# Side-chain swaps in an antibody Fv against a UspA domain-containing protein

The target was a UspA domain-containing protein from Desulfobacterales: MKILVGYNASSSAQRALSLACEMAKNKANAFVYVVTSMEGGSNETIEDIRKVEEKLQEGKDFLLKEHVACEAVQLARGLSPGEDLVKFAQENGVEHIFLGIQKKSRTQKLLLGSTAQFIILKGPCPVTTTK

The starting Fv, with heavy (HC) and light (LC) chains each numbered sequentially: VH: EVQLVESGGGLVQPGGSLRLSCAASGYTFYFQPLHWVRQAPGKGLEWVGYNTPAAGLTNYNEKFKGRFTISSDKSKNTAYLQMNSLRAEDTAVYYCSRIGGVNGLGYWGQGTLVTVSS VL: DIQMTQSPSSLSASVGDRVTITCRASQAIGLQLAWYQQKPGKAPKLLIYSALLLQTGVPSRFSGSGSGTDFTLTISSLQPEDFATYYCQEYHALPYTFGQGTKVEIK

This is the structural model for those sequences.
């Protein structure tokens, strides 16, 4: 079973990773993609790219410690994050997507951002969100 | 310490078969992709494929169209490259390799030479 | 498949020279590019990943730049141990492909 976790190191994304880990442990031959989408253009600094790599490594290390087959992927294909993750899921036959959603707002209300909306509506498979 | 050690190279006739081994240690071999890369004498590098043992997930360079099979043995912490119907152009040093962090092949074995000659 | 074209195929340089090697992808690959150094009889060694990031333990005289289709590896002051062959490699799409290599020779 191929699983995708959209990962940005937020607390909600870490909970999404934890849930994906639990699903993978209960499935034979599970594989988890831990994925961050960057546009990959001239606007990203070396420090931005390094920070993303560090957070992906943390997510990968978490899964490896739990004996879950995985790969960390830093996408930089010039697509919006939602389009990029949906395309990646299609290309790799992903069967379940886990996402953290940001609850940070001026009133601490739960906000469903454009990336999460796109993935829920256009994704090729079931989507689990956490906050 | 991550270590990758290839073995099983040698001289083989055209049309023959050979199985290469990659003994892995110092990391979570069974749960991560392991890549094979080859280099013909005096030539550049060519990606062969990868396998993630625990997932049974394998991807091949289509150039090798079913002649090469990548597999693994959990109990021996070892990956295999089975090469069949060998041709002279398959003469190369064969490396196993692993991504060092998130991107880039950061760990390599020493390589094993396969010579396909009459 | 993505084709990676390196330039030049070889060059001669002296210790202390600034050396630049270019790599062109046949399609946009964003930042999904690595650079490797290889000495005769040895396995490749990763220098740069994500087009820009220096691998741990690699001297700071090495740097990478570019995005999209055009990438550069720079050695700011060539040292005796830098005479080797250099390869770029894309990891944007399967099959992963390498450039044909650039041999850096002592003048």
């Amino acid at each position: 079973m191929k699983i995708l976790v959209g990962y940005n190191a937020s607390s909600s994304a870490q909970r999404a990773l934890s849930l994906a880990c639990e699903m993978a442990k209960n499935k034979a031959n599970a594989f988890v993609y831990v994925v961050t989408s960057m546009e990959g253009g001239s606007n990203e600094t070396i420090e931005d790219i390094r920070k993303v790599e560090e957070k992906l490594q943390e997510g990968k290390d978490f899964l490896l410690k739990e004996h879950v087959a995985c790969e960390a992927v830093q996408l930089a294909r010039g697509l919006s994050p939602g389009e990029d993750l949906v395309k990646f899921a299609q290309e790799n036959g992903v069967e379940h997507i886990f996402l953290g959603i940001q609850k940070k707002s001026r009133t601490q209300k739960l906000l469903l951002g454009s990336t999460a909306q796109f993935i829920i509506l256009k994704g090729p498979c079931p989507v689990t969100t956490t906050k | 310490e991550v270590q990758l050690v290839e073995s099983g190279g040698g001289l083989v006739q055209p049309g023959g078969s050979l199985r290469l081994s990659c003994a892995a240690s110092g990391y979570t071999f069974y749960f991560q992709p392991l890549h094979w890369v080859r280099q013909a004498p005096g030539k550049g590098l060519e990606w062969v494929g990868y396998n993630t043992p625990a997932a049974g997930l394998t991807n091949y360079n289509e150039k090798f169209k079913g002649r090469f099979t990548i597999s693994s043995d959990k109990s021996k912490n070892t990956a295999y490259l089975q090469m069949n119907s060998l041709r002279a152009e398959d003469t190369a040093v064969y490396y196993c390799s692993r991504i060092g962090g998130v991107n880039g092949l950061g760990y390599w074995g020493q390589g094993t030479l396969v010579t396909v000659s009459s | 498949d993505i084709q990676m074209t390196q330039s030049p195929s070889s060059l001669s340089a002296s210790v202390g020279d600034r050396v630049t090697i270019t790599c062109r992808a046949s399609q946009a690959i964003g930042l999904q590019l690595a650079w490797y150094q290889q000495k005769p009889g040895k396995a490749p060694k990763l220098l740069i990943y994500s087009a820009l990031l220096l691998q741990t333990g690699v001297p700071s005289r090495f740097s990478g730049s570019g995005s999209g289709t055009d990438f550069t590896l720079t050695i700011s002051s060539l040292q005796p141990e830098d005479f080797a062959t250099y390869y770029c490699q894309e990891y944007h799409a399967l099959p992963y492909t390498f450039g044909q290599g650039t041999k850096v020779e002592i003048k």

All structures and outcomes here were computed, and none was measured.

## HC N103P

HC N103, in CDR-H3, hydrogen-bonded to target Q74. With proline there, predicted binding dropped sharply, and the variant could not be placed reliably on the target. Proline cannot donate a hydrogen bond and restricts the backbone, so it may have both cost the bond and distorted the loop.

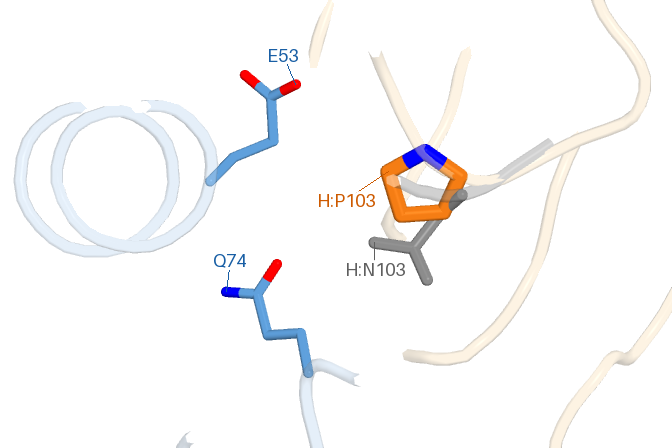
HC N103P laid onto the earlier design's pose near target E53 and Q74, with the old side chain gray, the new one orange and target residues blue. Each close-up shows one of several predicted models, with close polar atoms joined by dashes; only those that persist from model to model count as bonds in the text.

## LC H92Y

LC H92, in CDR-L3, rested against target R77. The tyrosine variant was predicted to bind better and became the best design so far. Tyrosine kept the contact, and its larger ring probably made a better surface for the arginine's flat, charged end.

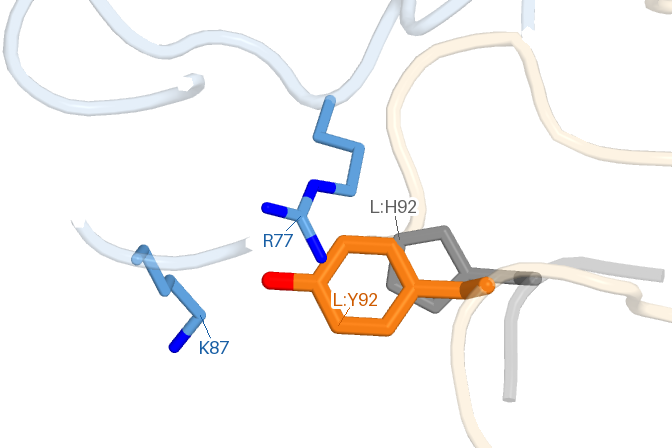
LC H92Y with target R77 and K87.

## HC Q32E

HC Q32, in CDR-H1, hydrogen-bonded to target K60 and lay against L64. The glutamate variant was predicted to bind about as tightly as the best design so far and was not kept. It formed a salt bridge with K60, but the cost of stripping water from a charge may have canceled the gain.

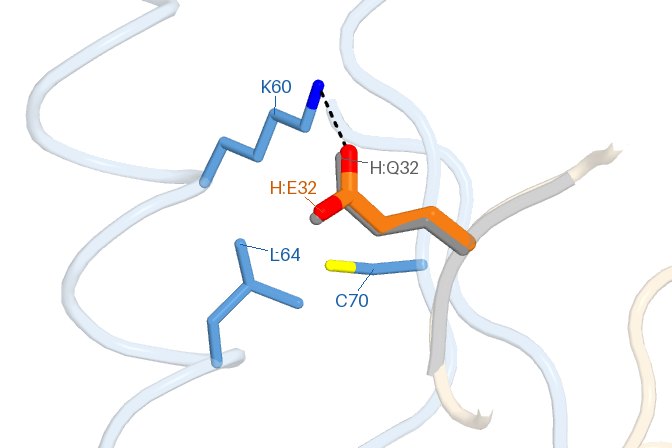
HC Q32E with target K60, L64 and C70.

## HC A54Q, HC I99N and LC L52K

HC A54 (CDR-H2) grazed target N29 and A69, HC I99 (CDR-H3) grazed E71, and LC L52 (CDR-L2) leaned on I46. Following these swaps, the complex showed severely impaired predicted binding.

LC K52 hydrogen-bonded to the backbone of target S42 and E44, while the two new HC side chains stayed marginal. HC N103 lost its bond to Q74, which may have contributed, but no single swap could be blamed.

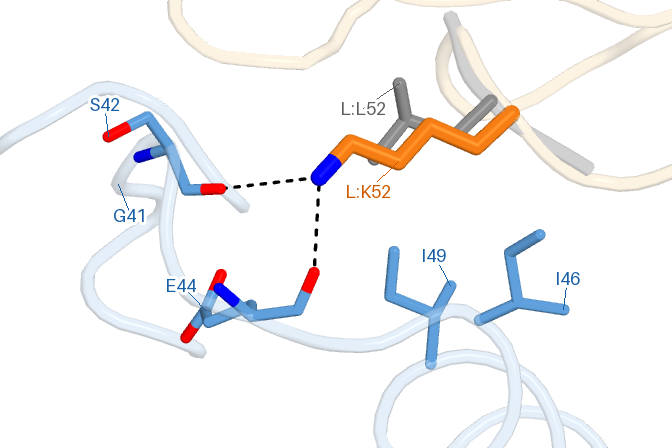
LC L52K with target G41, S42, E44, I46 and I49.

## HC A54G

HC A54, at the fringe of target N29 and A69, was next changed alone. Against the best design so far, the glycine variant was much weaker in predicted binding. Neighboring HC A55 lost contact with target F31, and gains elsewhere did not compensate. Alanine probably helped hold CDR-H2 in shape, whereas glycine loosened it.

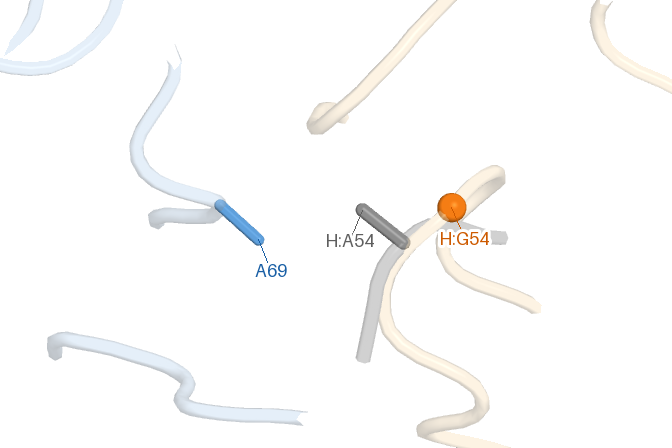
HC A54G with target A69.

## HC T52V

HC T52, in CDR-H2, sat against target F31. Swapping it for valine improved predicted binding, and the change was carried forward. Valine kept that contact, although HC P33 lost its own with the same ring. Replacing a hydroxyl with a methyl preserves the branched shape and likely suited the nonpolar phenylalanine.

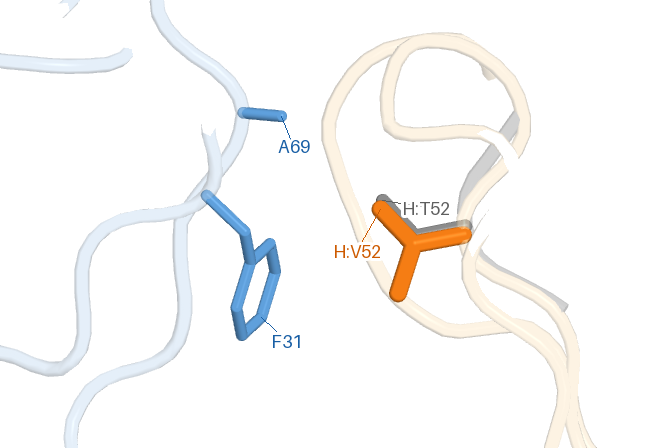
HC T52V with target F31 and A69.

## HC A54G, HC L57M and HC I99A

HC L57, in CDR-H2, touched target K2 and F31, while HC A54 and HC I99 only skimmed the surface. With all three swapped, predicted binding fell steeply.

Methionine kept the leucine's partners, but the glycine and alanine made no lasting contact. HC A55 again left target F31, and HC G101 lost its backbone bond to K60. HC A54G had been damaging alone and could account for much of this.

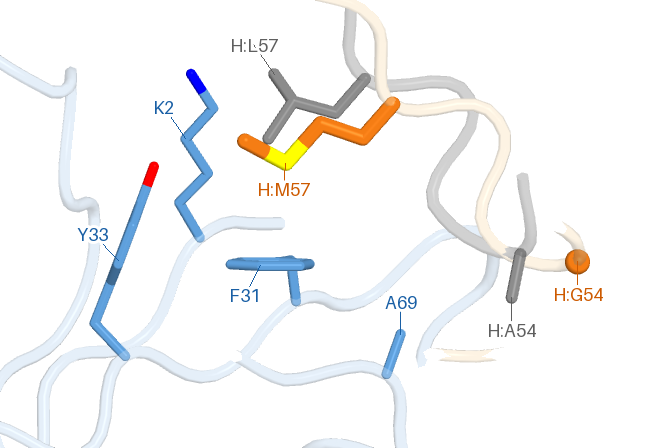
HC L57M and HC A54G with target K2, F31, Y33 and A69.

## HC G56N, LC Y49N and LC S50F

HC G56 (CDR-H2) brushed target N29, the framework residue LC Y49 hydrogen-bonded to E53, and LC S50 (CDR-L2) just reached I49. This variant's predicted binding was judged better, making it the best design so far.

LC F50 spread across target I49, Q74 and A76, whereas LC N49 gave up the E53 bond and HC N56 stayed peripheral. HC I99 settled against E71, HC P33 regained target F31, and HC N103 switched to the backbone of Q74. Burying the new ring was a plausible source of the gain, though it was not tested alone.

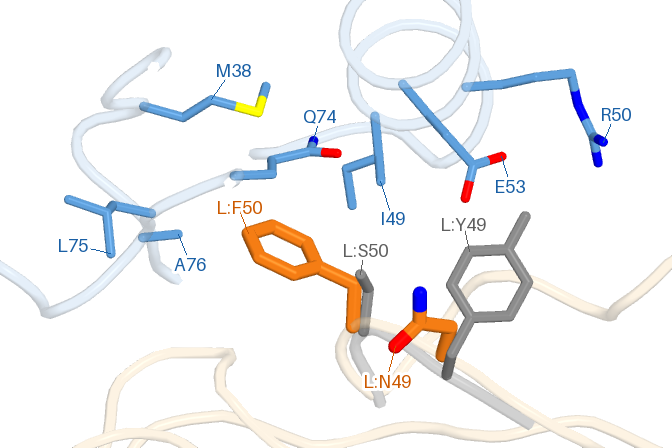
LC S50F and LC Y49N with target M38, I49, R50, E53, Q74, L75 and A76.

## HC Q32W, HC L57Y and LC Q32F

HC Q32 bonded to target K60, and HC L57 touched K2 and F31. LC Q32, in CDR-L1, lay along target L75, A76 and R77 and bonded to the A76 backbone. The variant was predicted to bind far less tightly than the best design so far.

No dependable pose emerged. The bulky rings may have crowded the interface while removing the glutamines' hydrogen bonds.

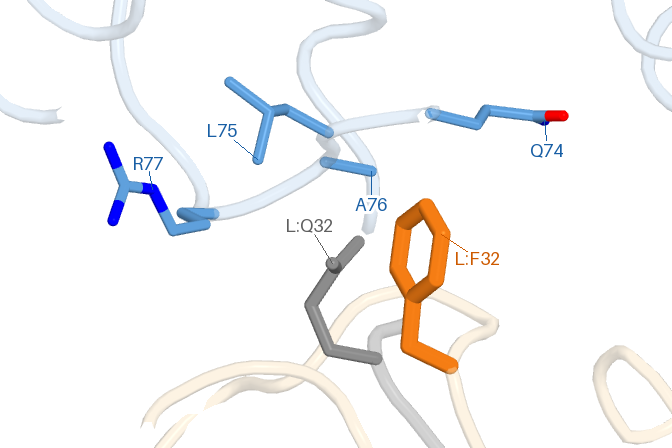
LC Q32F with target Q74, L75, A76 and R77.

## HC F31N, LC L31V and LC F50Y

HC F31 (CDR-H1) covered target H67, V68 and A69 and paired backbones with C70. LC L31 (CDR-L1) touched G40 and paired backbones with A76, and LC F50 covered I49, Q74 and A76. Following the swaps, modeled binding was impaired.

Both backbone bonds survived, but HC N31 lost H67, LC V31 lost G40 and LC Y50 lost A76. Thinner packing across these sites may explain the decline.

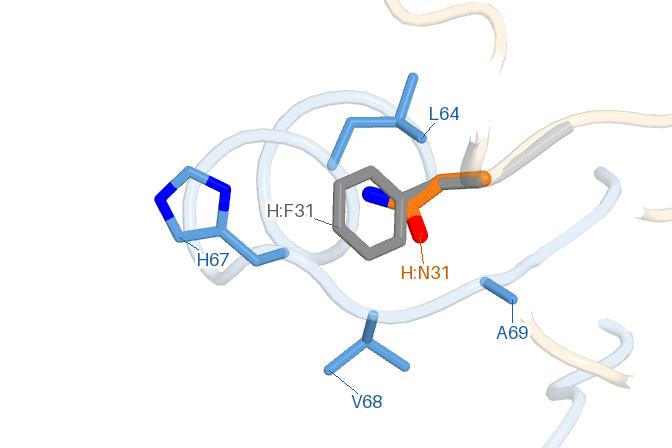
HC F31N with target L64, H67, V68 and A69.

## HC F31V

HC F31, on target H67, V68 and A69, was then swapped alone. Valine proved about equivalent to the best design so far in predicted binding and was not adopted. It kept those contacts and the C70 backbone bond and also touched L64, suggesting that an aromatic ring was unnecessary here.

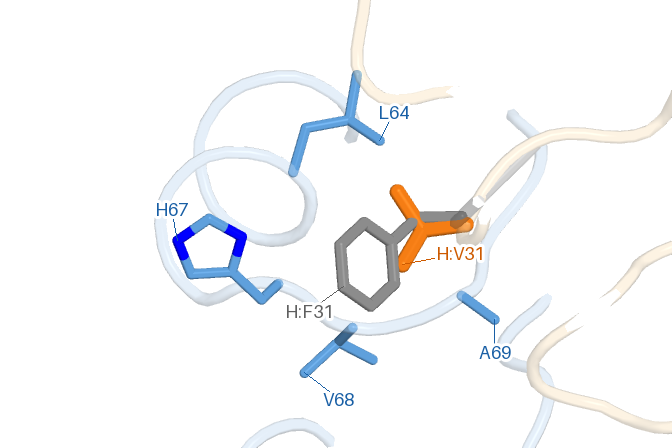
HC F31V with target L64, H67, V68 and A69.

## HC N103Y

HC N103 now hydrogen-bonded to the backbone of target Q74. Swapping it for tyrosine weakened predicted binding. The ring lay against Q74 without the bond, while HC I99 lost E71 and LC Q32 lost L75. Together with the proline result, this suggested a need for a compact hydrogen-bonding side chain.

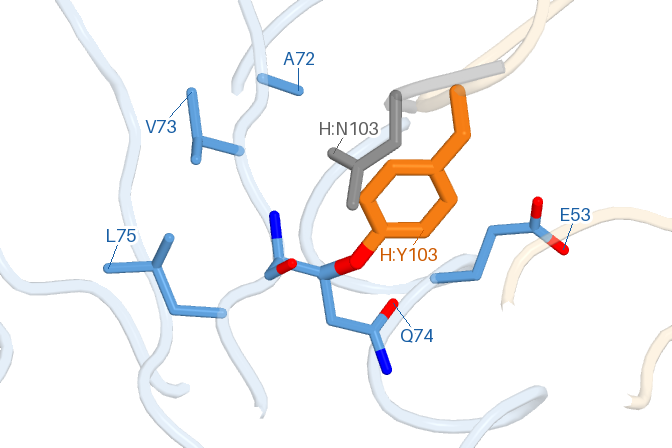
HC N103Y with target E53, A72, V73, Q74 and L75.

## HC F31Y, HC N56D and LC Q32N

HC F31 covered target H67 through A69, HC N56 brushed N29, and LC Q32 ran along L75 through R77. Given these swaps, predicted binding dropped.

The HC contacts were essentially unchanged. LC N32 kept the bond to the A76 backbone but lost the glutamine's packing, so the shorter side chain was a likely, though unisolated, cause.

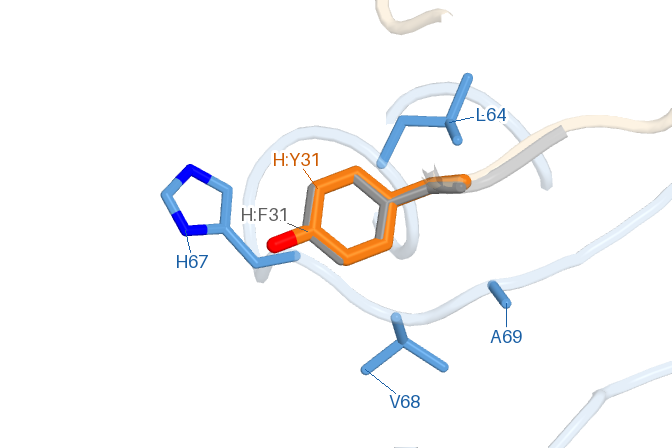
HC F31Y with target L64, H67, V68 and A69.

## HC T28M, HC F31M and LC L53K

HC T28 (CDR-H1) grazed target L64, HC F31 covered H67 through A69, and LC L53 (CDR-L2) leaned on I49 and R50. The variant's predicted binding was judged about equivalent to the best design so far, which was retained.

HC M28 reached target L64 and H67, HC M31 kept the phenylalanine's contacts, and LC K53 added a salt bridge to E53. Meanwhile HC L57 lost K2 and HC I99 lost E71, perhaps offsetting the gains.

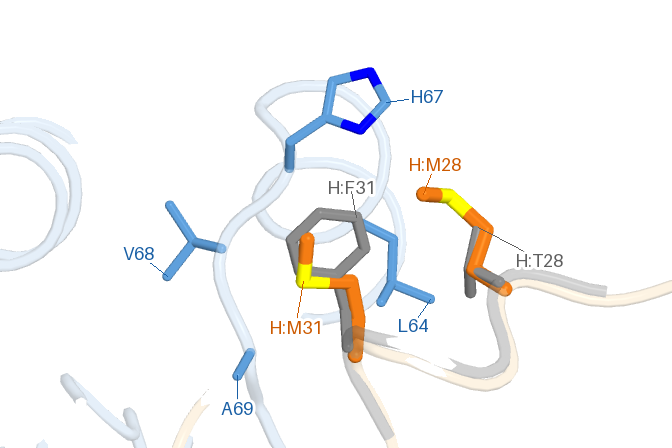
HC F31M and HC T28M with target L64, H67, V68 and A69.

## LC Q32N, LC F50S and LC L52R

LC Q32 lined target L75 through R77, LC F50 covered I49, Q74 and A76, and LC L52 touched I49. This variant was predicted to bind less tightly than the best design so far.

LC S50 hydrogen-bonded to target E53, and LC R52 to the backbone of G41 and E44. However, the ring's packing was gone and LC N32 touched only A76. The new polar bonds apparently did not make up for the lost surface.

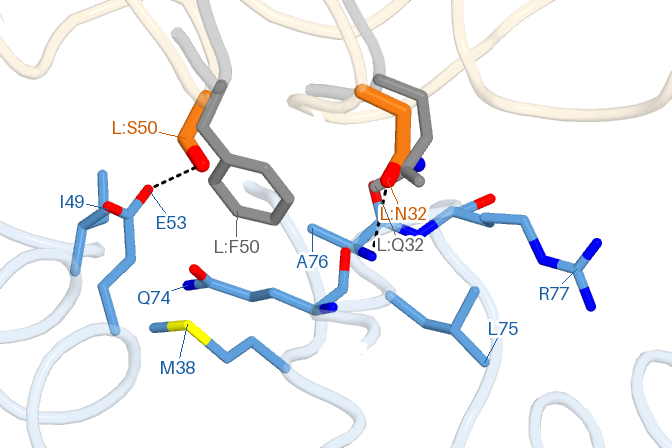
LC Q32N and LC F50S with target M38, I49, E53, Q74, L75, A76 and R77.

## The resulting design

The best design overall carried HC T52V, HC G56N, LC Y49N, LC S50F and LC H92Y. It was predicted to bind far better than the start, with a confidently modeled interface.

Its sequence was: VH: EVQLVESGGGLVQPGGSLRLSCAASGYTFYFQPLHWVRQAPGKGLEWVGYNVPAANLTNYNEKFKGRFTISSDKSKNTAYLQMNSLRAEDTAVYYCSRIGGVNGLGYWGQGTLVTVSS VL: DIQMTQSPSSLSASVGDRVTITCRASQAIGLQLAWYQQKPGKAPKLLINFALLLQTGVPSRFSGSGSGTDFTLTISSLQPEDFATYYCQEYYALPYTFGQGTKVEIK

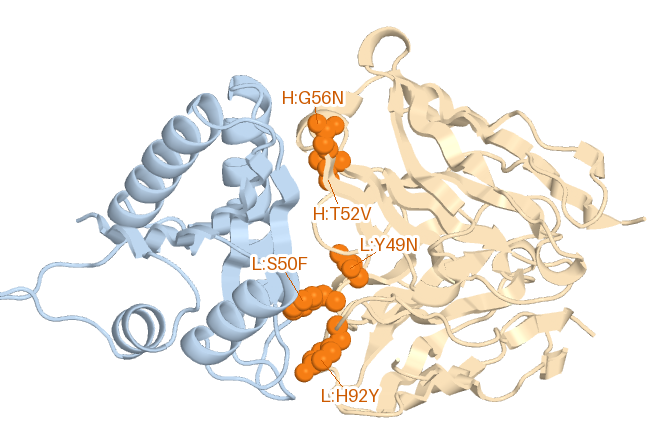
The whole final complex, with the target pale blue, the binder pale orange and side chains that differ from the start as orange spheres.

## What this target wants from a binder

The predictions favored nonpolar cover for target F31, with valine at HC 52 alongside HC P33, A55 and L57, and alanine retained at HC 54. They favored tyrosine at LC 92, by target R77 and K87. Phenylalanine at LC 50, over I49, Q74 and A76, was supported only by combined swaps.

Hydrogen bonds to the backbone of the target's C70–R77 stretch came from HC 31, HC N103, LC L31, LC Q32 and LC Y92, with HC V102 packed against the same stretch. Asparagine was preferred at HC 103, and the full length of glutamine seemed useful at LC 32. HC 31 accepted phenylalanine or valine, and HC 32 accepted glutamine or glutamate opposite target K60.

The predictions argued against glycine at HC 54, proline or tyrosine at HC 103, and the combined aromatic swaps at HC 32, HC 57 and LC 32. Variants that added salt bridges or put a positive charge at LC 52 brought no predicted gain, so close packing and preserved backbone bonds appeared to matter more than extra charge.